# A nanobody against an S1 motif protein

The target was an S1 motif domain-containing protein from Actinomycetes: MSDLTPRRVRGTVTRHEPYGFYVDFGEKAEGVVVVTMVAQDSSESNPPFPAVGAVIDAVLLGYTEIGGEPRLSVRPQDFESLDE

The starting nanobody was: EVQLQASGGGLVQAGGSLRLSCAASGSDYFLVVSAWYRQSPGKERELVAKSIRGRTTYADSVKGRFTISNDAAKNTVDLQMNSLKPEDTAVYYCNARFVRDDDRGINLPNVWGQGTQVTVSS

Predicted structure:
């Protein structure tokens, strides 16, 4: 069981994929924000991703068990959970 | 699980139009690829139209006549078919890939809807 404590990170968007976008936030591996971890406007079926090169804040939710890939979120509720 | 339900097929005269709809249902899903395929008797299933986060591609045989689109209000993937020809007669299938991220990583499993018959009479 990994000790996953969500925390705020800041990084630069490096690339887009159909399923999400990648962020260099200073660690060895880039993190990914999966499309389901982007804030959803109920009027849009295809939420926009931040531009490649943009500097953004995200929440580091943890790492995958295999490969140790960081998983990030930009959902408002995940930021709100950090204030505990 | 994501489930797809296709509807809108039927009999139409050549030159006519039909609109197919593919409704996605289930919890905690997001569709990143949507497509319509068709299969005529004795032939292989062929791609008709595909959308990847809004980028569309079409089979040459339908370009300019068919349009794939998303209807966010209805949560459907639609295929508008205009200027229909007898050669368009087929069973049409919707297909989608949704994002799944689990402890094995990110993957995009395919989901298929049941077919809907389109028959174009001359």

The site combined a strand surface, including target V32, V34 and R71, with loops carrying P18 and Y19, V35 and T36, S42 to F49, and E65 and I66. All structures and binding effects were computational predictions, with no experimental measurement behind them.

Numbering is sequential along each chain, not by an antibody scheme. Mutations always refer to the binder, and each design was built on and compared with the reference, the best design up to that point.

## The CDR loops across the site

G54Y replaced a CDR2 glycine that only grazed target N46. The mutation was predicted to be neutral and was not kept. The tyrosine lay against N46 and hydrogen-bonded to its backbone, but these added contacts brought no evident benefit.

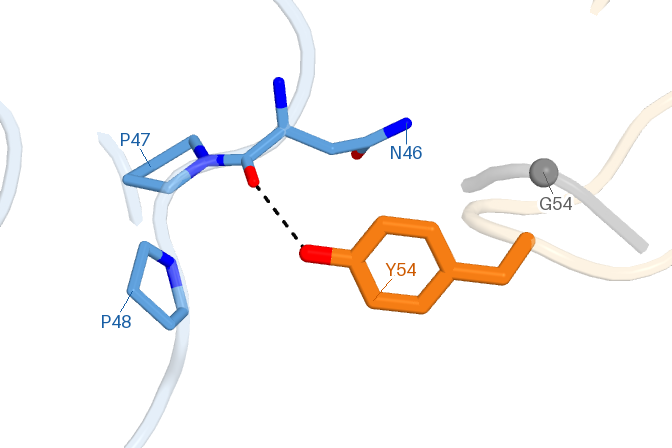
G54Y beside target N46, P47 and P48, with the old side chain in gray, the new one in orange and target residues in blue. Dashes in these pictures mark polar contacts in a single prediction; the text follows the consensus of the predictions, so the two can differ.

I106T changed a CDR3 isoleucine that packed against target Y19, V32, V34 and R71. This design underperformed heavily in silico, and no reliable binding pose emerged. Threonine is smaller and carries a hydroxyl, so it probably covered this largely nonpolar patch poorly.

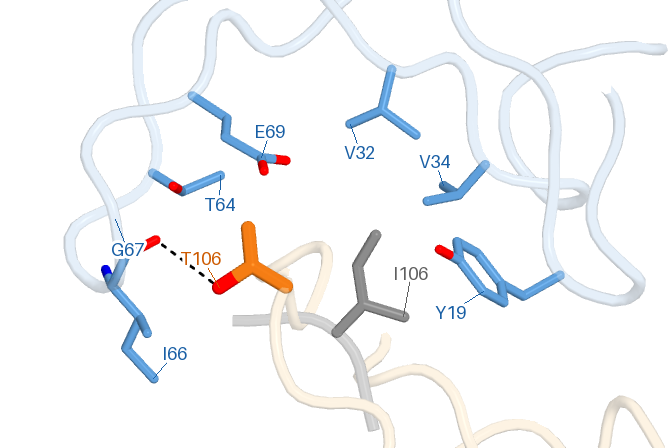
I106T among target Y19, V32, V34 and nearby residues.

F30H/L31M/S34A/D103P altered CDR1 and CDR3 together. Binder F30 had rested on target V35, T36, S45 and P47, binder L31 and S34 had no consistent contacts, and D103 sat against the like-charged target E65. The set was predicted to be strongly deleterious. With no dependable pose, the loss could not be traced to any one mutation.

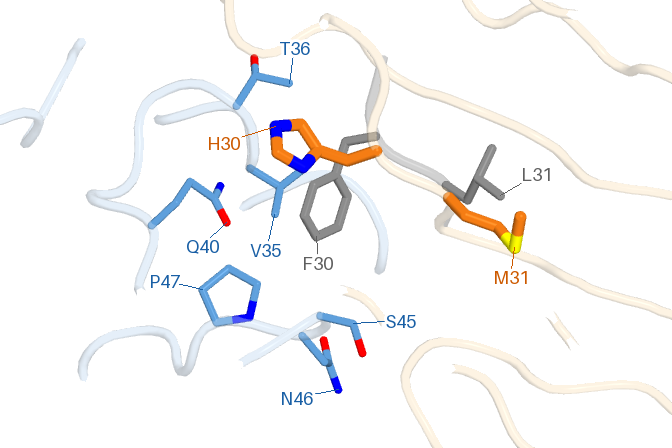
F30H and L31M laid onto the reference pose, near target V35, T36, S45 and P47.

F30N/G54Y/D103N/I106R changed the binder's phenylalanine on target V35 and T36, its glycine by N46, its aspartate by E65 and its isoleucine on the strands. It underperformed by a wide margin in silico and could not be placed with confidence. Arginine at 106 would bring positive charge to a nonpolar patch beside target R71, one plausible cause among several.

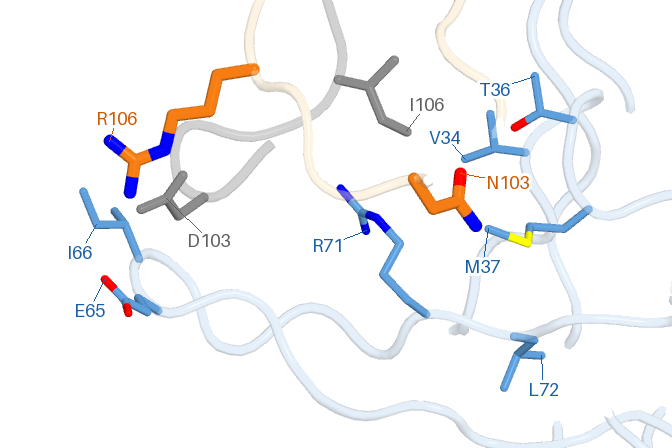
I106R and D103N laid onto the reference pose, near target V34, E65, I66 and R71.

G54Y/G105R replaced two binder glycines, which lightly touched target N46 and R71, respectively. The prediction was strongly deleterious, with no credible pose. Since G54Y alone had been neutral, the arginine or the pairing was implicated, perhaps through restricted loop conformations.

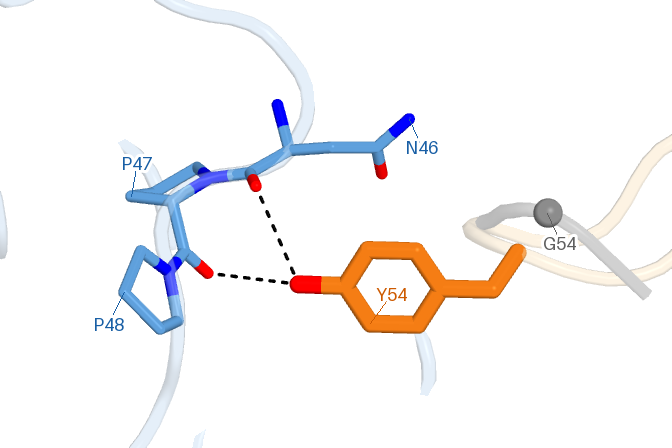
G54Y next to target N46, P47 and P48.

F30L/R53M/I106H/L108G involved all three CDRs. Binder R53 had packed against target P18, N46 and F49 and hydrogen-bonded to N46 and the P47 backbone. Binder F30 covered target V35 and T36, while I106 and L108 shared target Y19. The design greatly underperformed in silico, leaving its pose uncertain. Methionine cannot reproduce arginine's side-chain hydrogen bonds and glycine offers no side chain for packing, so several losses may have accumulated.

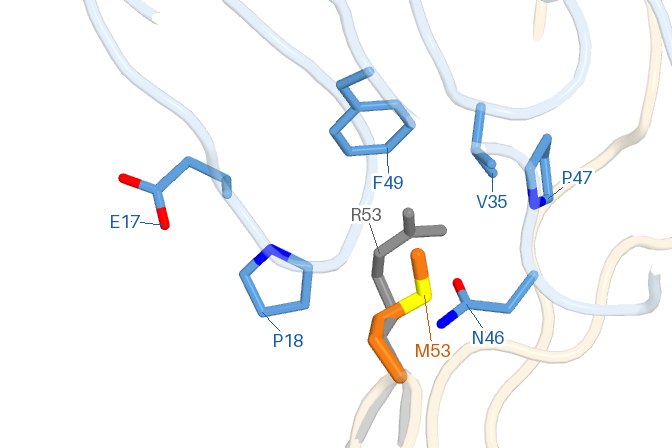
R53M laid onto the reference pose, among target P18, N46, P47 and F49.

## The CDR3 tip and the central contacts

D102T changed a CDR3 aspartate with no persistent target contact. It was predicted to be beneficial and became the reference. The threonine only brushed target T64, but contacts shifted elsewhere: binder V32 reached target Y19, binder V33 reached P18, and G54 formed a backbone hydrogen bond to target N46 as R53 lost that residue. Removing a negative charge near an acidic target may have helped, although the threonine's own contact explained little.

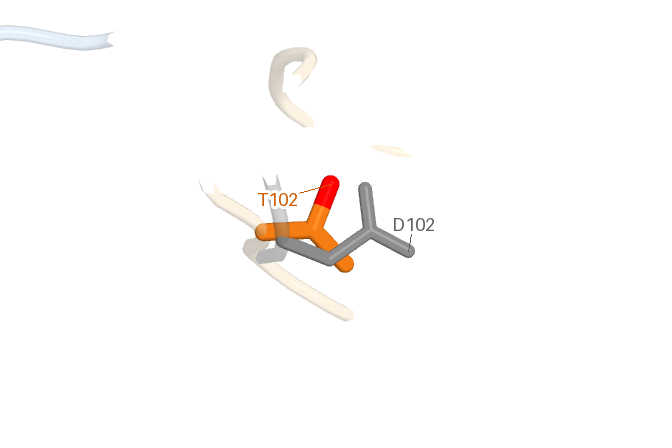
D102T, with no target residue close enough to be drawn.

D103P replaced an aspartate that shared a backbone hydrogen bond with target E65 while holding a like charge close to it. The predicted effect was neutral, so the reference stood. Proline kept the bond, and binder R104 gained a salt bridge to E65 and a backbone hydrogen bond with target I66. Losses may have offset this: binder D101 stopped packing on target R71, I106 left target Y19, and framework A72 lost its bond to target S45.

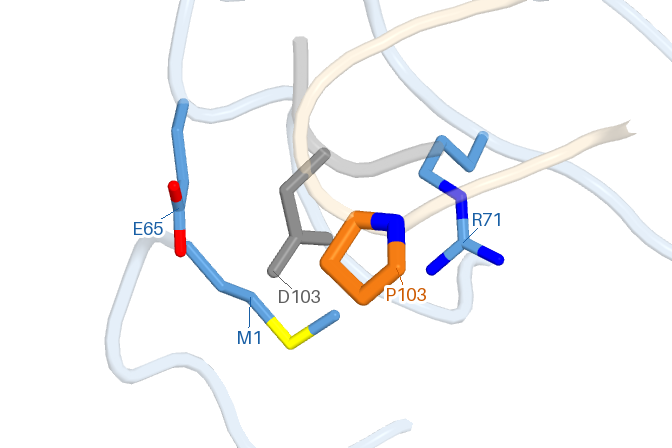
D103P near target M1, E65 and R71.

F30K/R53E/V99P/I106L changed binder F30 on target V35, T36 and S45, R53 on P18, P47 and F49, V99 on Y19 and V34, and I106 on Y19, V32 and R71. Together the mutations were predicted to be highly deleterious, and no trustworthy pose was found. Charge reversal at 53 or a proline-constrained CDR3 could each have contributed.

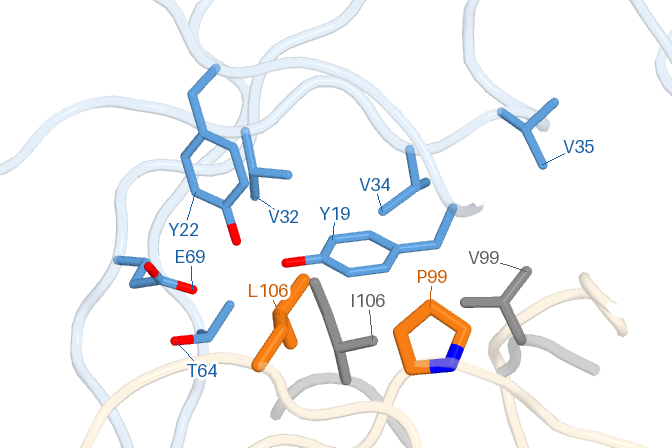
I106L and V99P near target Y19, V32, V34 and V35.

V32K/V99D replaced two binder valines: V32 touched target P18 and Y19, and V99 touched Y19 and V34. In silico the pair fell far below the reference, without a settled pose. Burying charges against these ring and aliphatic surfaces would probably cost hydration with little in return.

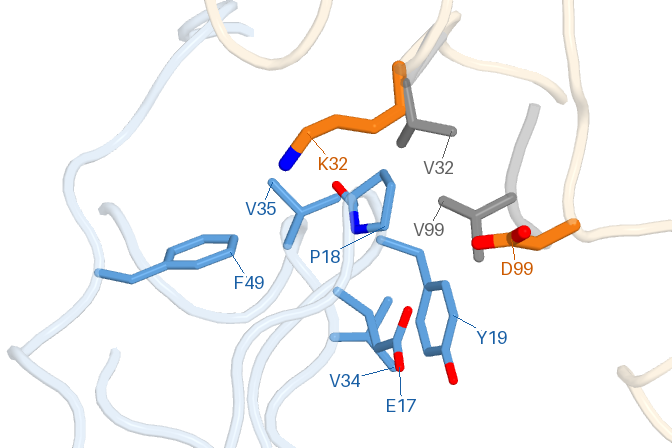
V32K and V99D laid onto the reference pose, near target P18, Y19 and V34.

F30L/V33L/R53K/I106L kept each side chain's broad chemical class. Binder F30 had contacted target V35, T36 and S45, V33 and R53 shared target P18, and I106 lay on Y19 and the strands. The design underperformed severely in silico and lacked a convincing pose. Shape may have mattered as well as class, as might arginine's hydrogen-bond geometry, but no mutation was isolated.

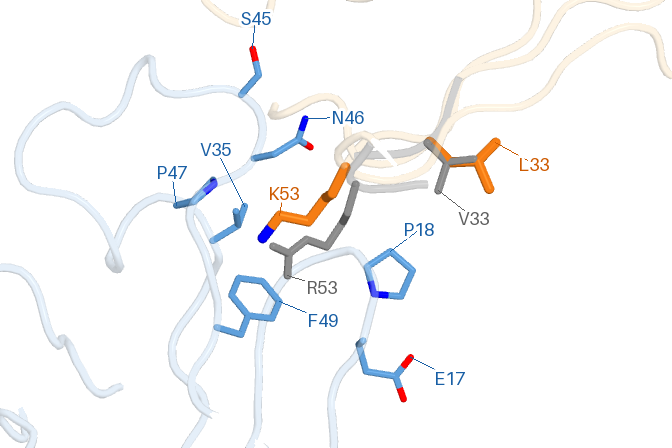
R53K and V33L laid onto the reference pose, near target P18, N46, P47 and F49.

D103P/G105R changed the binder aspartate beside target E65 and the glycine that skimmed target T64 and R71. This pair outperformed the reference in silico, and both mutations were carried forward. P103 retained the backbone bond to E65, and R105 packed against target I66. Binder F30 also reached target S43 and R53 regained N46, while G54 and A72 lost their hydrogen bonds.

Because D103P alone had been neutral, the arginine seemed to contribute, possibly with the proline's help. Its poor showing alongside G54Y, before T102 and P103 were present, suggested that context mattered.

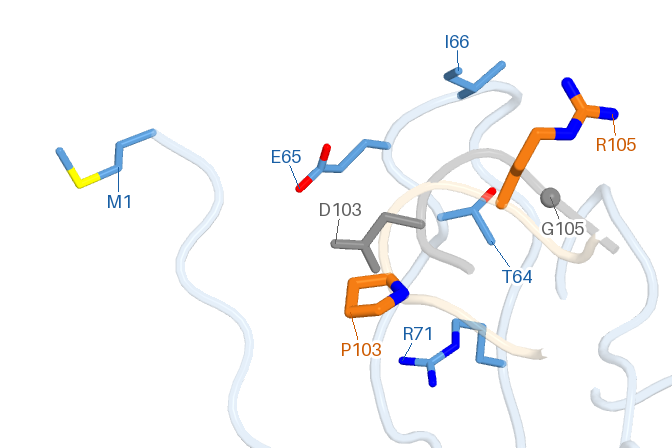
D103P and G105R near target T64, E65, I66 and R71.

## The surface around target P18, Y19 and V34

F30H/I52V/D101Q/I106M changed binder F30 on target V35, T36, S43 and S45, and I52 on P18. It also replaced D101, which touched target V34 and formed a salt bridge with R71, and I106, then on target V32 and V34. The combination was predicted to be beneficial and became the new reference.

H30 kept target V35 and T36, V52 kept P18, Q101 packed against V34 and R71, and M106 lay on Y19. Binder R53 lost its hydrogen bond to target N46, and V99 lost target V34. Methionine preserved the nonpolar character that threonine had reduced, but the contacts did not explain the gain, and no single mutation could be credited.

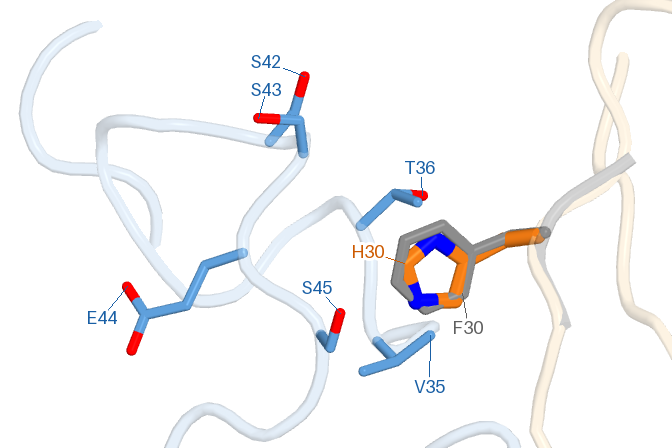
F30H near target V35, T36 and S42 to S45.

G54Y/Q101D replaced the binder glycine at the edge of target N46 and the glutamine on target V34 and R71. A large deleterious effect was predicted, with no secure pose. Aspartate had served at 101 in earlier references and tyrosine had once been neutral at 54, so their compatibility with each other or with the remodelled loops was the likely problem.

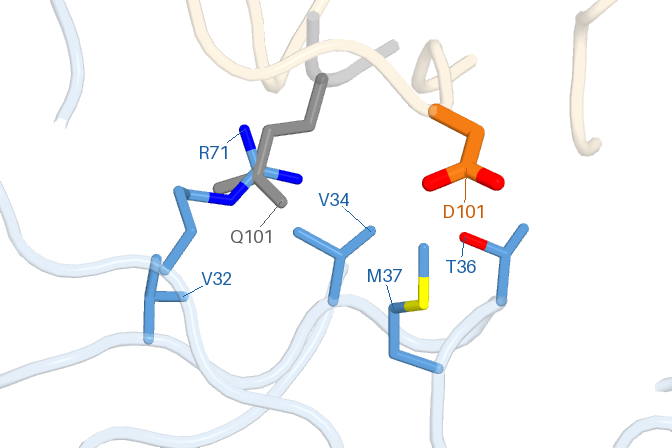
Q101D near target V32, V34, T36 and R71.

V32T exchanged a methyl for a hydroxyl on the binder valine that touched target P18 and Y19. The design underperformed sharply in silico, and its pose was unresolved. As the two side chains have similar shapes, the result suggested a need for nonpolar character here.

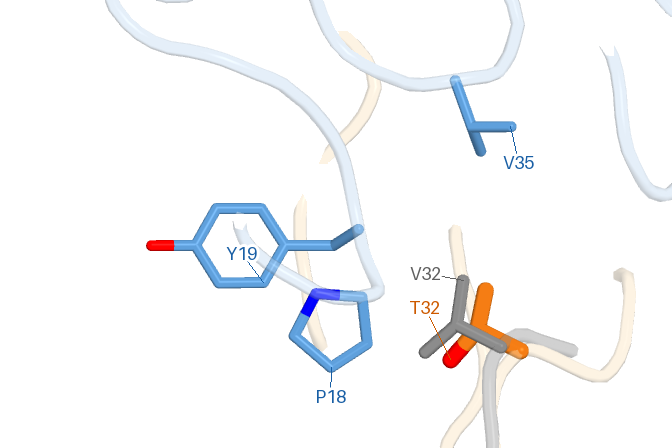
V32T laid onto the reference pose, beside target P18, Y19 and V35.

H30R/V32M/R53S/P103I changed binder H30 on target V35 and T36, V32 on P18 and Y19, R53 on P18, P47 and F49, and P103 at the E65 backbone. These mutations were predicted to be very deleterious and yielded no reliable pose. Serine probably could not span arginine's contacts, and methionine may have been too long at 32, though neither was tested alone.

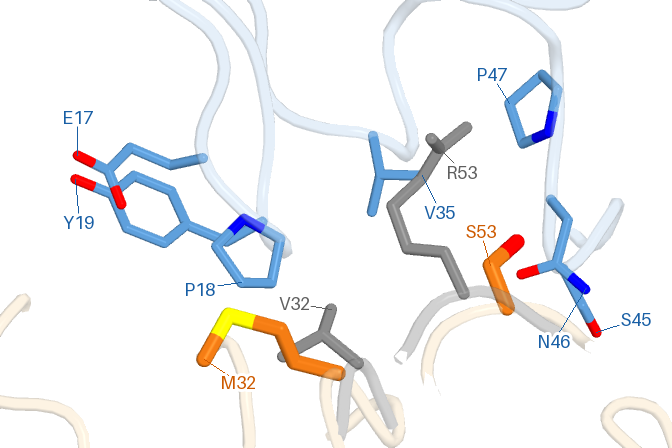
R53S and V32M laid onto the reference pose, near target P18, Y19, N46 and P47.

## What the target asks of a binder

The best design carried F30H/I52V/D101Q/D102T/D103P/G105R/I106M. It far outperformed the start in silico and had a confidently predicted interface.

Its sequence was: EVQLQASGGGLVQAGGSLRLSCAASGSDYHLVVSAWYRQSPGKERELVAKSVRGRTTYADSVKGRFTISNDAAKNTVDLQMNSLKPEDTAVYYCNARFVRQTPRRMNLPNVWGQGTQVTVSS

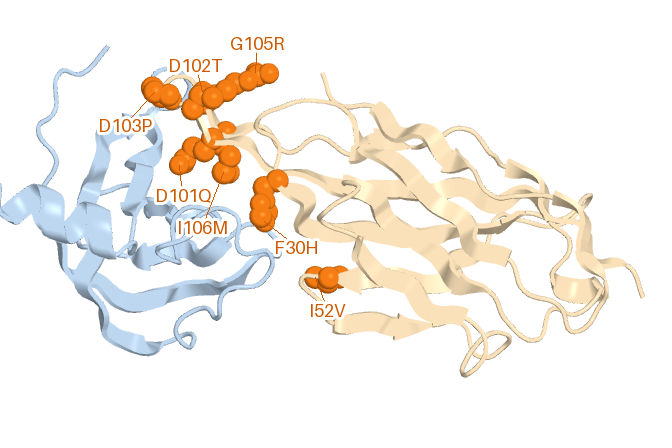
The final complex, with the target in pale blue, the binder in pale orange and side chains that differ from the start as orange spheres.

The predictions favored nonpolar cover for target P18 and Y19, supplied by binder V32, V33, V52, V99, M106 and L108. Single mutations supported this most directly at binder 32 and 106, where valine and either isoleucine or methionine were accommodated, but threonine was not.

Around that center, binder H30 rested on target V35 and T36, and Q101 on V34 and R71. Binder R53 reached target P18, F49 and the P47 backbone, and every replacement underperformed, though always alongside other mutations. At the CDR3 tip, the predictions favored less negative charge, with T102, P103, R104 and R105 arranged for backbone hydrogen bonds to target E65 and I66, a salt bridge to E65 and packing on I66.

They argued against polar or charged side chains at binder 32 and 106, gave no reason to add tyrosine at 54, and cautioned against assuming that a mutation would behave the same way once its neighbors had changed.